# An antibody Fv on the helices of a bacterial antidote protein

The most distinctive residue of this site was a methionine on one of the target's helices, with aromatic and aliphatic side chains of the antibody's light chain gathered around it. The target was a bacterial addiction module antidote protein, and the binder was an antibody Fv. The structures are computed models, and each effect on binding was judged by computation from the modelled interface, with nothing measured.

Target sequence: MSKKVKAAASWNMQERLYEDLRDPSYAAAYVNDALLEGDEVVFKTAVADVIRARGVGKVAEAAGINRVTIFKTLKPETRTSFTTYHSLLTACGIDFATRPMKPRPRSRSAHK

Starting Fv: VH: EVQLVESGGGLIQPGGSLRLSCAASGLYLELYNMSWVRQAPGKGLEWVSVLQSDGKTSYAGSVKGRFTISRDNSKNTLYLQMNSLRAEDTAVYYCARLSLLVGFSVWGQGTTVTVSS VL: DIQMTQSPSSLSASVGDRVTITCRASQSSFYILNWYQQKPGKAPKLLIYAINKLYSGVPSRFSGSGSGTDFTLTISSLQPEDFATYYCQQGPGLPEITFGPGTKVDIK

In silico complex, binder last:
Amino acid sequence: MSKKVKAAASWNMQERLYEDLRDPSYAAAYVNDALLEGDEVVFKTAVADVIRARGVGKVAEAAGINRVTIFKTLKPETRTSFTTYHSLLTACGIDFATRPMKPRPRSRSAHK
Amino acid sequence: EVQLVESGGGLIQPGGSLRLSCAASGLYLELYNMSWVRQAPGKGLEWVSVLQSDGKTSYAGSVKGRFTISRDNSKNTLYLQMNSLRAEDTAVYYCARLSLLVGFSVWGQGTTVTVSS
Amino acid sequence: DIQMTQSPSSLSASVGDRVTITCRASQSSFYILNWYQQKPGKAPKLLIYAINKLYSGVPSRFSGSGSGTDFTLTISSLQPEDFATYYCQQGPGLPEITFGPGTKVDIK
Repeated sequence: MSKKVKAAASWNMQERLYEDLRDPSYAAAYVNDALLEGDEVVFKTAVADVIRARGVGKVAEAAGINRVTIFKTLKPETRTSFTTYHSLLTACGIDFATRPMKPRPRSRSAHK
Repeated sequence: EVQLVESGGGLIQPGGSLRLSCAASGLYLELYNMSWVRQAPGKGLEWVSVLQSDGKTSYAGSVKGRFTISRDNSKNTLYLQMNSLRAEDTAVYYCARLSLLVGFSVWGQGTTVTVSS
Repeated sequence: DIQMTQSPSSLSASVGDRVTITCRASQSSFYILNWYQQKPGKAPKLLIYAINKLYSGVPSRFSGSGSGTDFTLTISSLQPEDFATYYCQQGPGLPEITFGPGTKVDIK
């Protein structure tokens, strides 16, 4: 597998995604959708895409995290700490917030 | 654990109206982009409409101006108001959750709409 | 507006066969390409997202590849439960979403 693939010499689907992800609102929605899937691989993929869209070197500098740590975060098989996710997403301009869950409606209400 | 259940399908004459419902359990609709996707008998899947979590809506050209997607957060229910129905609107209508990265990850069972005289 | 085609429209195959399905877009302006499996009378099921990533719980015999306008779903060794119709789907997420017309895989 080539680290650069042909993306550097010709535009591809990933570069169009990266253009959209440079919009902070789109990037936040993208990461949030991935978070709500409840699957860490999906979430890590979304975070990696946002980092790549902004530039690994630029994010590393803004987060105060070396490039080795960022490359580890981009690998699907590694575990990534919450602190690392938080620092990287904050460096990408993405804030975290929580909200209380609404009570779940009773799902089997057919006879009610 | 997550379920989407469509209802409101039926037989209607051309020019008529129907409102489809999609009741959700195990998730809160307001957090997600939600969509209607339809499938005519023996045909492929056709995207119909999306309601984004921020309230923005979009429609396929074939239904724009006739169909309206909406939700009621207090009932955790998505709607598709279908007006000026045509024979080509005959299909099974699916409610689905849309994720920007993974696509349509959760689907309902579908409800059948038949438009004929 | 992106038009999608799939090839072939149908095929017959035996258990154990390698099956390849292609999807072609009219232009290369989208960045998300997904694959779905649908069995008769059932809702579609997500298999592959983002061109080549397996969705949770999907067997590793399924793989996706492609770039530009040409995309491929491969089933490395067809199983009895894989007889179904397969759809590709493109979209930058919002607002345009397009499905391919489908490829039916039948028992030979």

Numbering is sequential along each chain and follows no antibody scheme. Each variant was built on the best design at the time, the parent, and compared with it.

The methionine was target M13, flanked by light-chain F30, Y31, I51 and F71. Heavy-chain L100, L101 and V102, in CDR-H3, covered a largely nonpolar surface that included target Y26, Y30, V42 and A46, with the acidic D33 and E37 alongside. CDR-H1 reached target L36 and the loop carrying R99 and K102.

## CDR-L1 and the leucines of CDR-H3

Light-chain S29K replaced a CDR-L1 serine that only grazed target R16. The variant scored level with the parent and was not kept. The lysine made equally little contact with R16, which probably explains why a positive charge near an arginine went unpenalized.

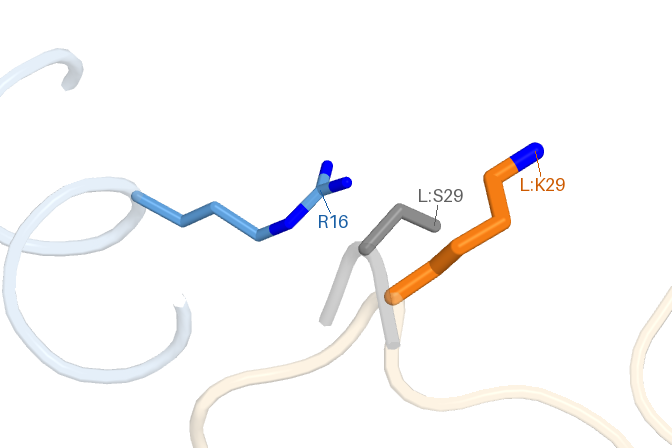
Light-chain S29K beside target R16, with the old side chain in gray, the new one in orange and the target in blue. Each close-up shows one of several predicted models, with close polar atoms joined by dashes; the description keeps to bonds found in a majority of the models.

Heavy-chain L101V was paired with light-chain I32M. The leucine had rested against target Y30, V42, T45 and A46, while the isoleucine brushed M13. Predicted binding was essentially unchanged, and the parent stayed. The valine held Y30 and V42 and picked up A34, but no longer reached T45 or A46. The methionine found no steady partner, and light-chain Y31 came away from target M13. A smaller aliphatic residue seemed tolerable at heavy-chain 101, at least in this pairing.

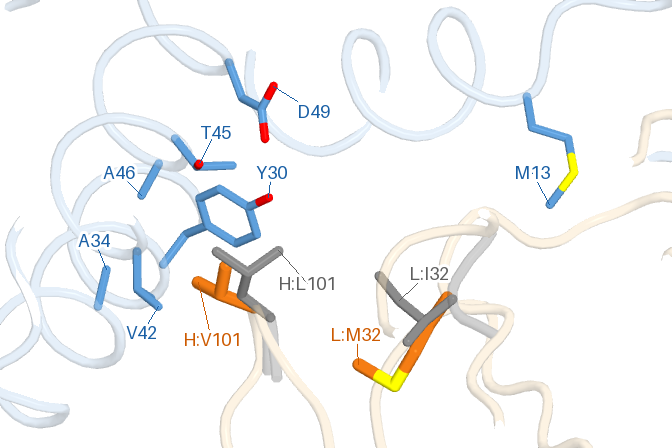
Heavy-chain L101V and light-chain I32M, with target M13, Y30, A34, V42, T45 and A46.

Heavy-chain L101F put an aromatic ring in place of the same leucine, together with light-chain S56Y at a serine that skimmed target D39. This variant scored far below the parent. The phenylalanine kept all the leucine's partners and added A34, and the tyrosine made no lasting contact. Nearby, however, heavy-chain V102 lost target V42, and heavy-chain S105 lost its hydrogen bond to E37. The ring may have been too bulky for the rest of the loop to seat properly, although S56Y could share the blame.

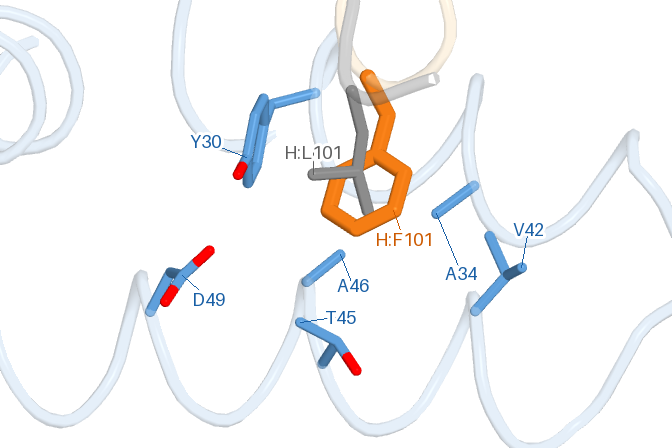
Heavy-chain L101F among target Y30, A34, V42, T45, A46 and D49.

## Around target V42 and E37

Light-chain Y49R and I51V changed a framework tyrosine lying against target V42 and a CDR-L2 isoleucine lying against M13. Predicted binding was weaker. The arginine made only glancing contact with V41 and V42, and the shorter valine fell out of steady contact with the target. Heavy-chain S99 gained hydrogen bonds to target D33 and E37, but heavy-chain L100 left Y26 and A29, and light-chain Y55 released E37. The new polar contacts apparently did not repay these losses, which could not be divided between the substitutions.

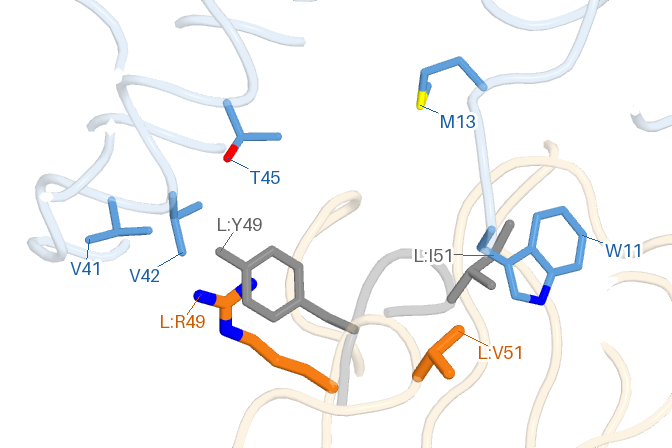
Light-chain Y49R and I51V, with target W11, M13, V41, V42 and T45.

Light-chain Y49L then tested the tyrosine over target V42 on its own. It scored below the parent. The leucine still packed against V42, so the contacts offered no clear explanation. Since neither arginine nor leucine had stood in successfully, the broad aromatic ring may have fitted this spot better or supported neighboring binder residues.

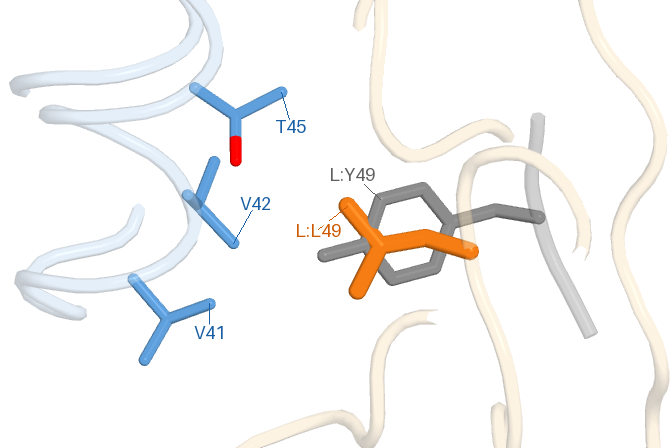
Light-chain Y49L near target V41, V42 and T45.

Heavy-chain L101E came with light-chain Y55F. The leucine occupied the patch of target Y30, V42, T45 and A46, and the tyrosine was hydrogen-bonded to E37. The result was expected to be a weaker binder. The glutamate lost V42 and brought its negative charge close to target D49, while the phenylalanine, lacking a hydroxyl, could no longer hydrogen-bond to E37. Either change could plausibly have outweighed a new hydrogen bond from light-chain S56 to target D39.

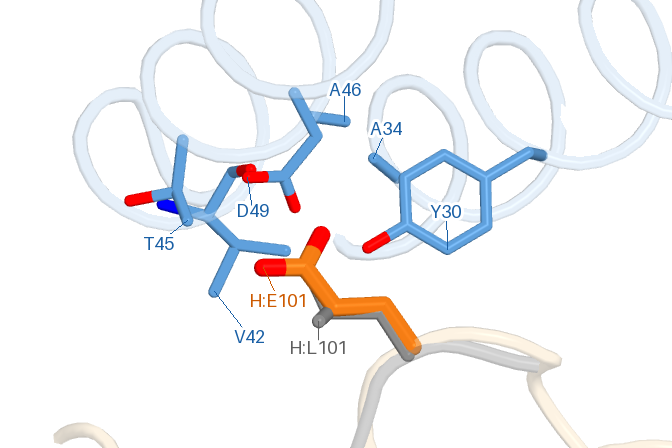
Heavy-chain L101E with target Y30, V42, T45, A46 and D49.

## CDR-H1 and CDR-L3

Heavy-chain Y28N and Y32N exchanged two CDR-H1 tyrosines for asparagines. The first had leaned on target M101 and K102, the second on L36. The variant scored above the parent and became the new parent. Both asparagines touched less: N28 retained only K102, and N32 hardly reached L36. Heavy-chain R97, though, now packed against target L36 and hydrogen-bonded to the backbone of D33. Removing bulk may have let this arginine settle closer to the helix, but neither substitution was tested alone.

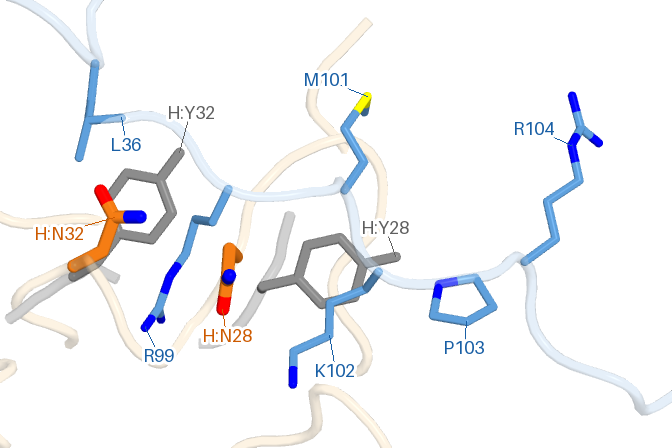
Heavy-chain Y28N and Y32N, with target L36, R99, M101 and K102.

Light-chain P92R replaced a CDR-L3 proline that had only a faint contact with target Y26. Predicted binding was stronger, and the arginine was carried forward along with both asparagines. It formed a salt bridge with target D20 and lay against R16. That put two positive charges close together, but arginines can stack, and the neighboring carboxylate probably offset the repulsion. A nearly idle position had gained a charged partner.

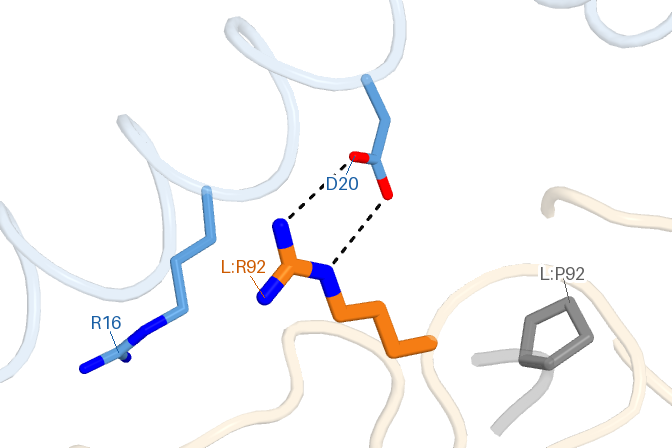
Light-chain P92R with target R16 and D20, the old binder laid onto the new pose.

## Along the helices, from E37 to M13

Heavy-chain R97N and V102I both fell in CDR-H3. In the current parent, the arginine formed a salt bridge with target E37 and a hydrogen bond to the backbone of L36, and the valine sat against E37 and V42. The pair scored below the parent. The isoleucine preserved the valine's contacts, whereas the short, neutral asparagine scarcely reached E37. Loss of the arginine's charge and reach was the likelier cause, though it was not isolated.

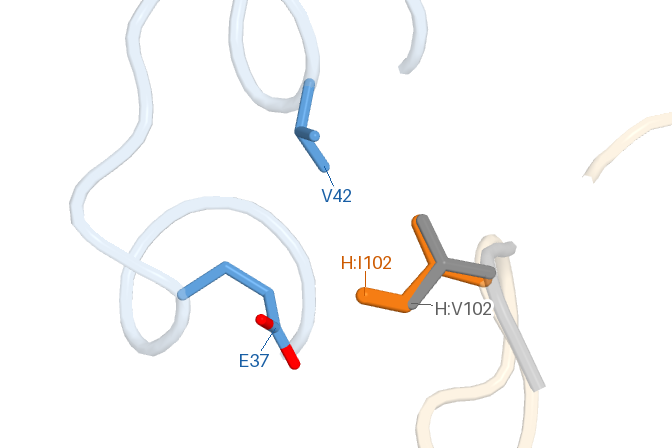
Heavy-chain V102I against target E37 and V42.

Light-chain F30I and G93I altered a phenylalanine resting on target M13 and a glycine at the fringe of Y26. This design was expected to be a weaker binder than its parent. I30 still met M13, and I93 had no stable partner. Around them, the backbone of light-chain S28 lost a hydrogen bond to target R16, light-chain Y31 lost one to Y26, and the charge of light-chain R92 was no longer close to R16. The loops seem to have shifted, perhaps through loss of the ring or because a branched residue restricted the backbone at the former glycine.

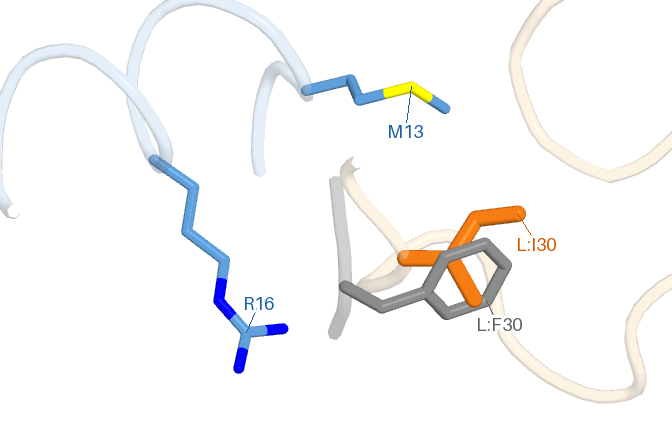
Light-chain F30I with target M13 and R16.

Heavy-chain L31I swapped a leucine lying against target R99 for its isomer. Predicted binding stayed about the same, so the leucine was retained. The isoleucine kept R99 and also reached L36, an extra contact that brought no evident benefit.

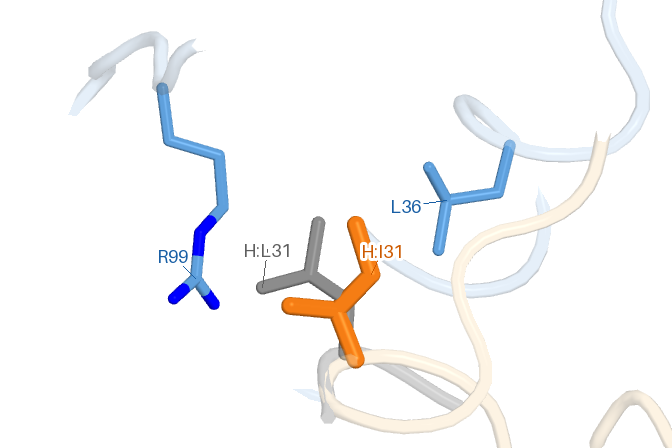
Heavy-chain L31I with target L36 and R99.

Heavy-chain L100D put a carboxylate in place of a leucine that nestled against target Y26, A29, Y30 and D33, with its backbone hydrogen-bonded to D33. Predicted binding was much weaker. The aspartate still touched Y30, and both it and light-chain R92 gained hydrogen bonds to Y26, but its charge sat close to that of D33. Heavy-chain N33 lost its bond to target D33, heavy-chain L101 lost V42, and light-chain S28 let go of R16. Reduced nonpolar packing combined with charge repulsion probably unsettled the wider interface.

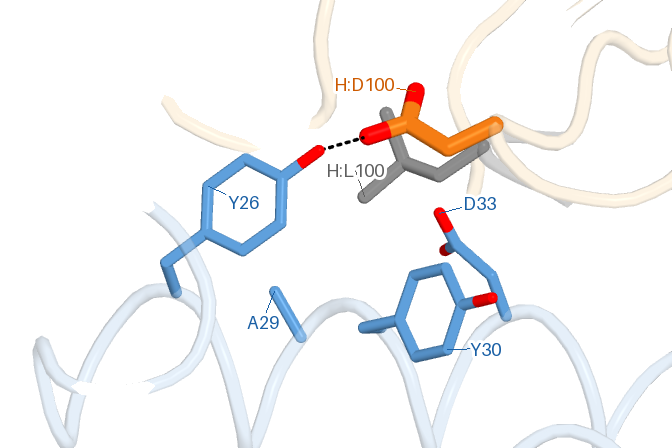
Heavy-chain L100D among target Y26, A29, Y30 and D33.

## Beside target L36, M13 and D33

Heavy-chain N32S shortened the recently introduced asparagine, which made only marginal contact with target L36. The variant scored on a par with the parent and was set aside. The serine was just as marginal, suggesting that this position did not depend on the asparagine's amide and could take either small polar residue.

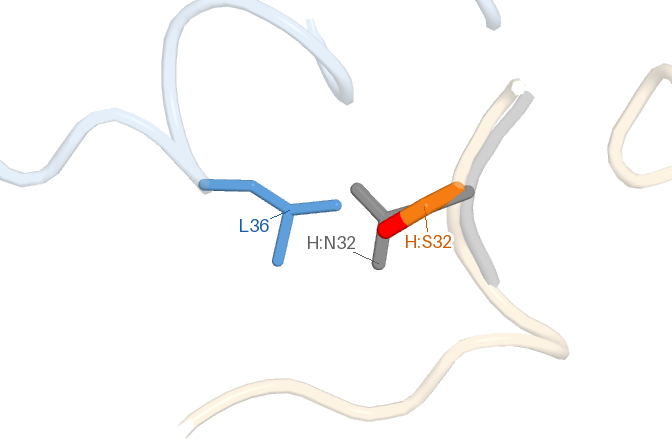
Heavy-chain N32S near target L36.

Light-chain I51E introduced an acid at the isoleucine packed against target M13. It scored far below the parent. The glutamate still touched M13, but light-chain Y31 no longer packed on D20, and the hydrogen bonds from light-chain S28 to R16 and heavy-chain N33 to D33 disappeared. A carboxylate against a methionine gives up water without gaining a charged partner, which may have disturbed the whole pose. With the earlier valine variant, this pointed to a preference for a nonpolar side chain long enough to reach M13.

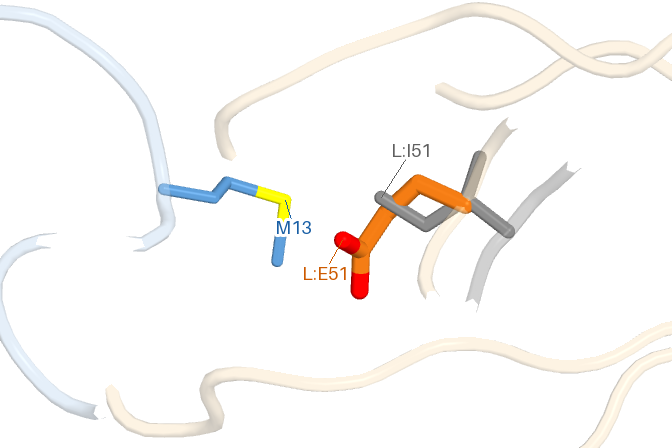
Light-chain I51E against target M13.

Heavy-chain L31I returned in combination with heavy-chain N33H. The leucine contacted target R99, and the asparagine was hydrogen-bonded to D33. There was no appreciable change in predicted binding, and the parent was kept. The isoleucine again reached both L36 and R99, the histidine maintained the bond to D33, and heavy-chain E30 gained a salt bridge with target K102. Because L31I alone had been neutral, histidine appeared to be an equivalent hydrogen-bonding partner here.

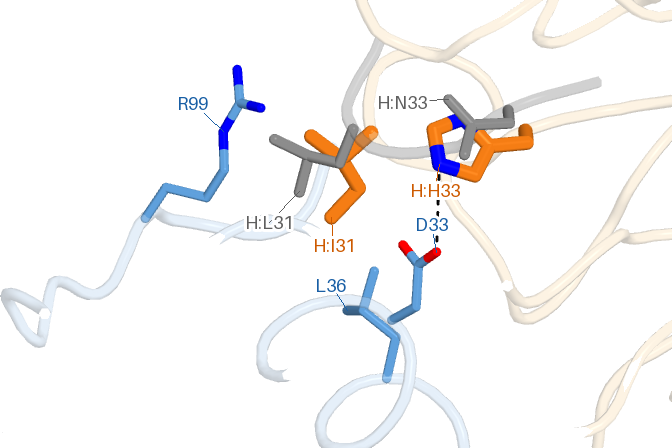
Heavy-chain L31I and N33H, with target D33, L36 and R99.

## What the target asks of a binder

The best design carried heavy-chain Y28N and Y32N and light-chain P92R. It scored far above the starting Fv, and its predicted interface was of moderate confidence.

Final Fv: VH: EVQLVESGGGLIQPGGSLRLSCAASGLNLELNNMSWVRQAPGKGLEWVSVLQSDGKTSYAGSVKGRFTISRDNSKNTLYLQMNSLRAEDTAVYYCARLSLLVGFSVWGQGTTVTVSS VL: DIQMTQSPSSLSASVGDRVTITCRASQSSFYILNWYQQKPGKAPKLLIYAINKLYSGVPSRFSGSGSGTDFTLTISSLQPEDFATYYCQQGRGLPEITFGPGTKVDIK

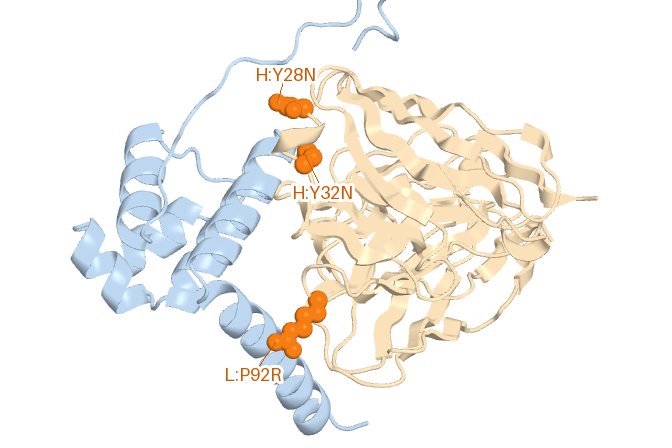
The whole final complex, with the target in pale blue, the binder in pale orange and the side chains that differ from the start as orange spheres.

The predictions favored nonpolar cover for the target's helical faces. That meant leucine at heavy-chain 100 against target Y26, A29 and Y30, and a modest aliphatic residue at heavy-chain 101 against Y30 and V42. It also meant isoleucine at light-chain 51 on M13, tyrosine at light-chain 49 on V42 and, less certainly, phenylalanine at light-chain 30.

The target's acids were best met by positive charges and hydrogen-bond donors: light-chain R92 and Y31 at D20, heavy-chain R97 and S105 with light-chain Y55 at E37, and asparagine or histidine at heavy-chain 33 facing D33. Small polar residues at heavy-chain 28 and 32 were jointly preferred to tyrosines, while light-chain 29 and heavy-chain 31 tolerated the changes tried.

The clearest thing to avoid, in these models, was an acid in the nonpolar contacts at heavy-chain 100 or light-chain 51. Paired substitutions also warned against an acid or an aromatic ring at heavy-chain 101. An added contact was no guarantee of stronger predicted binding, especially when neighboring residues lost theirs.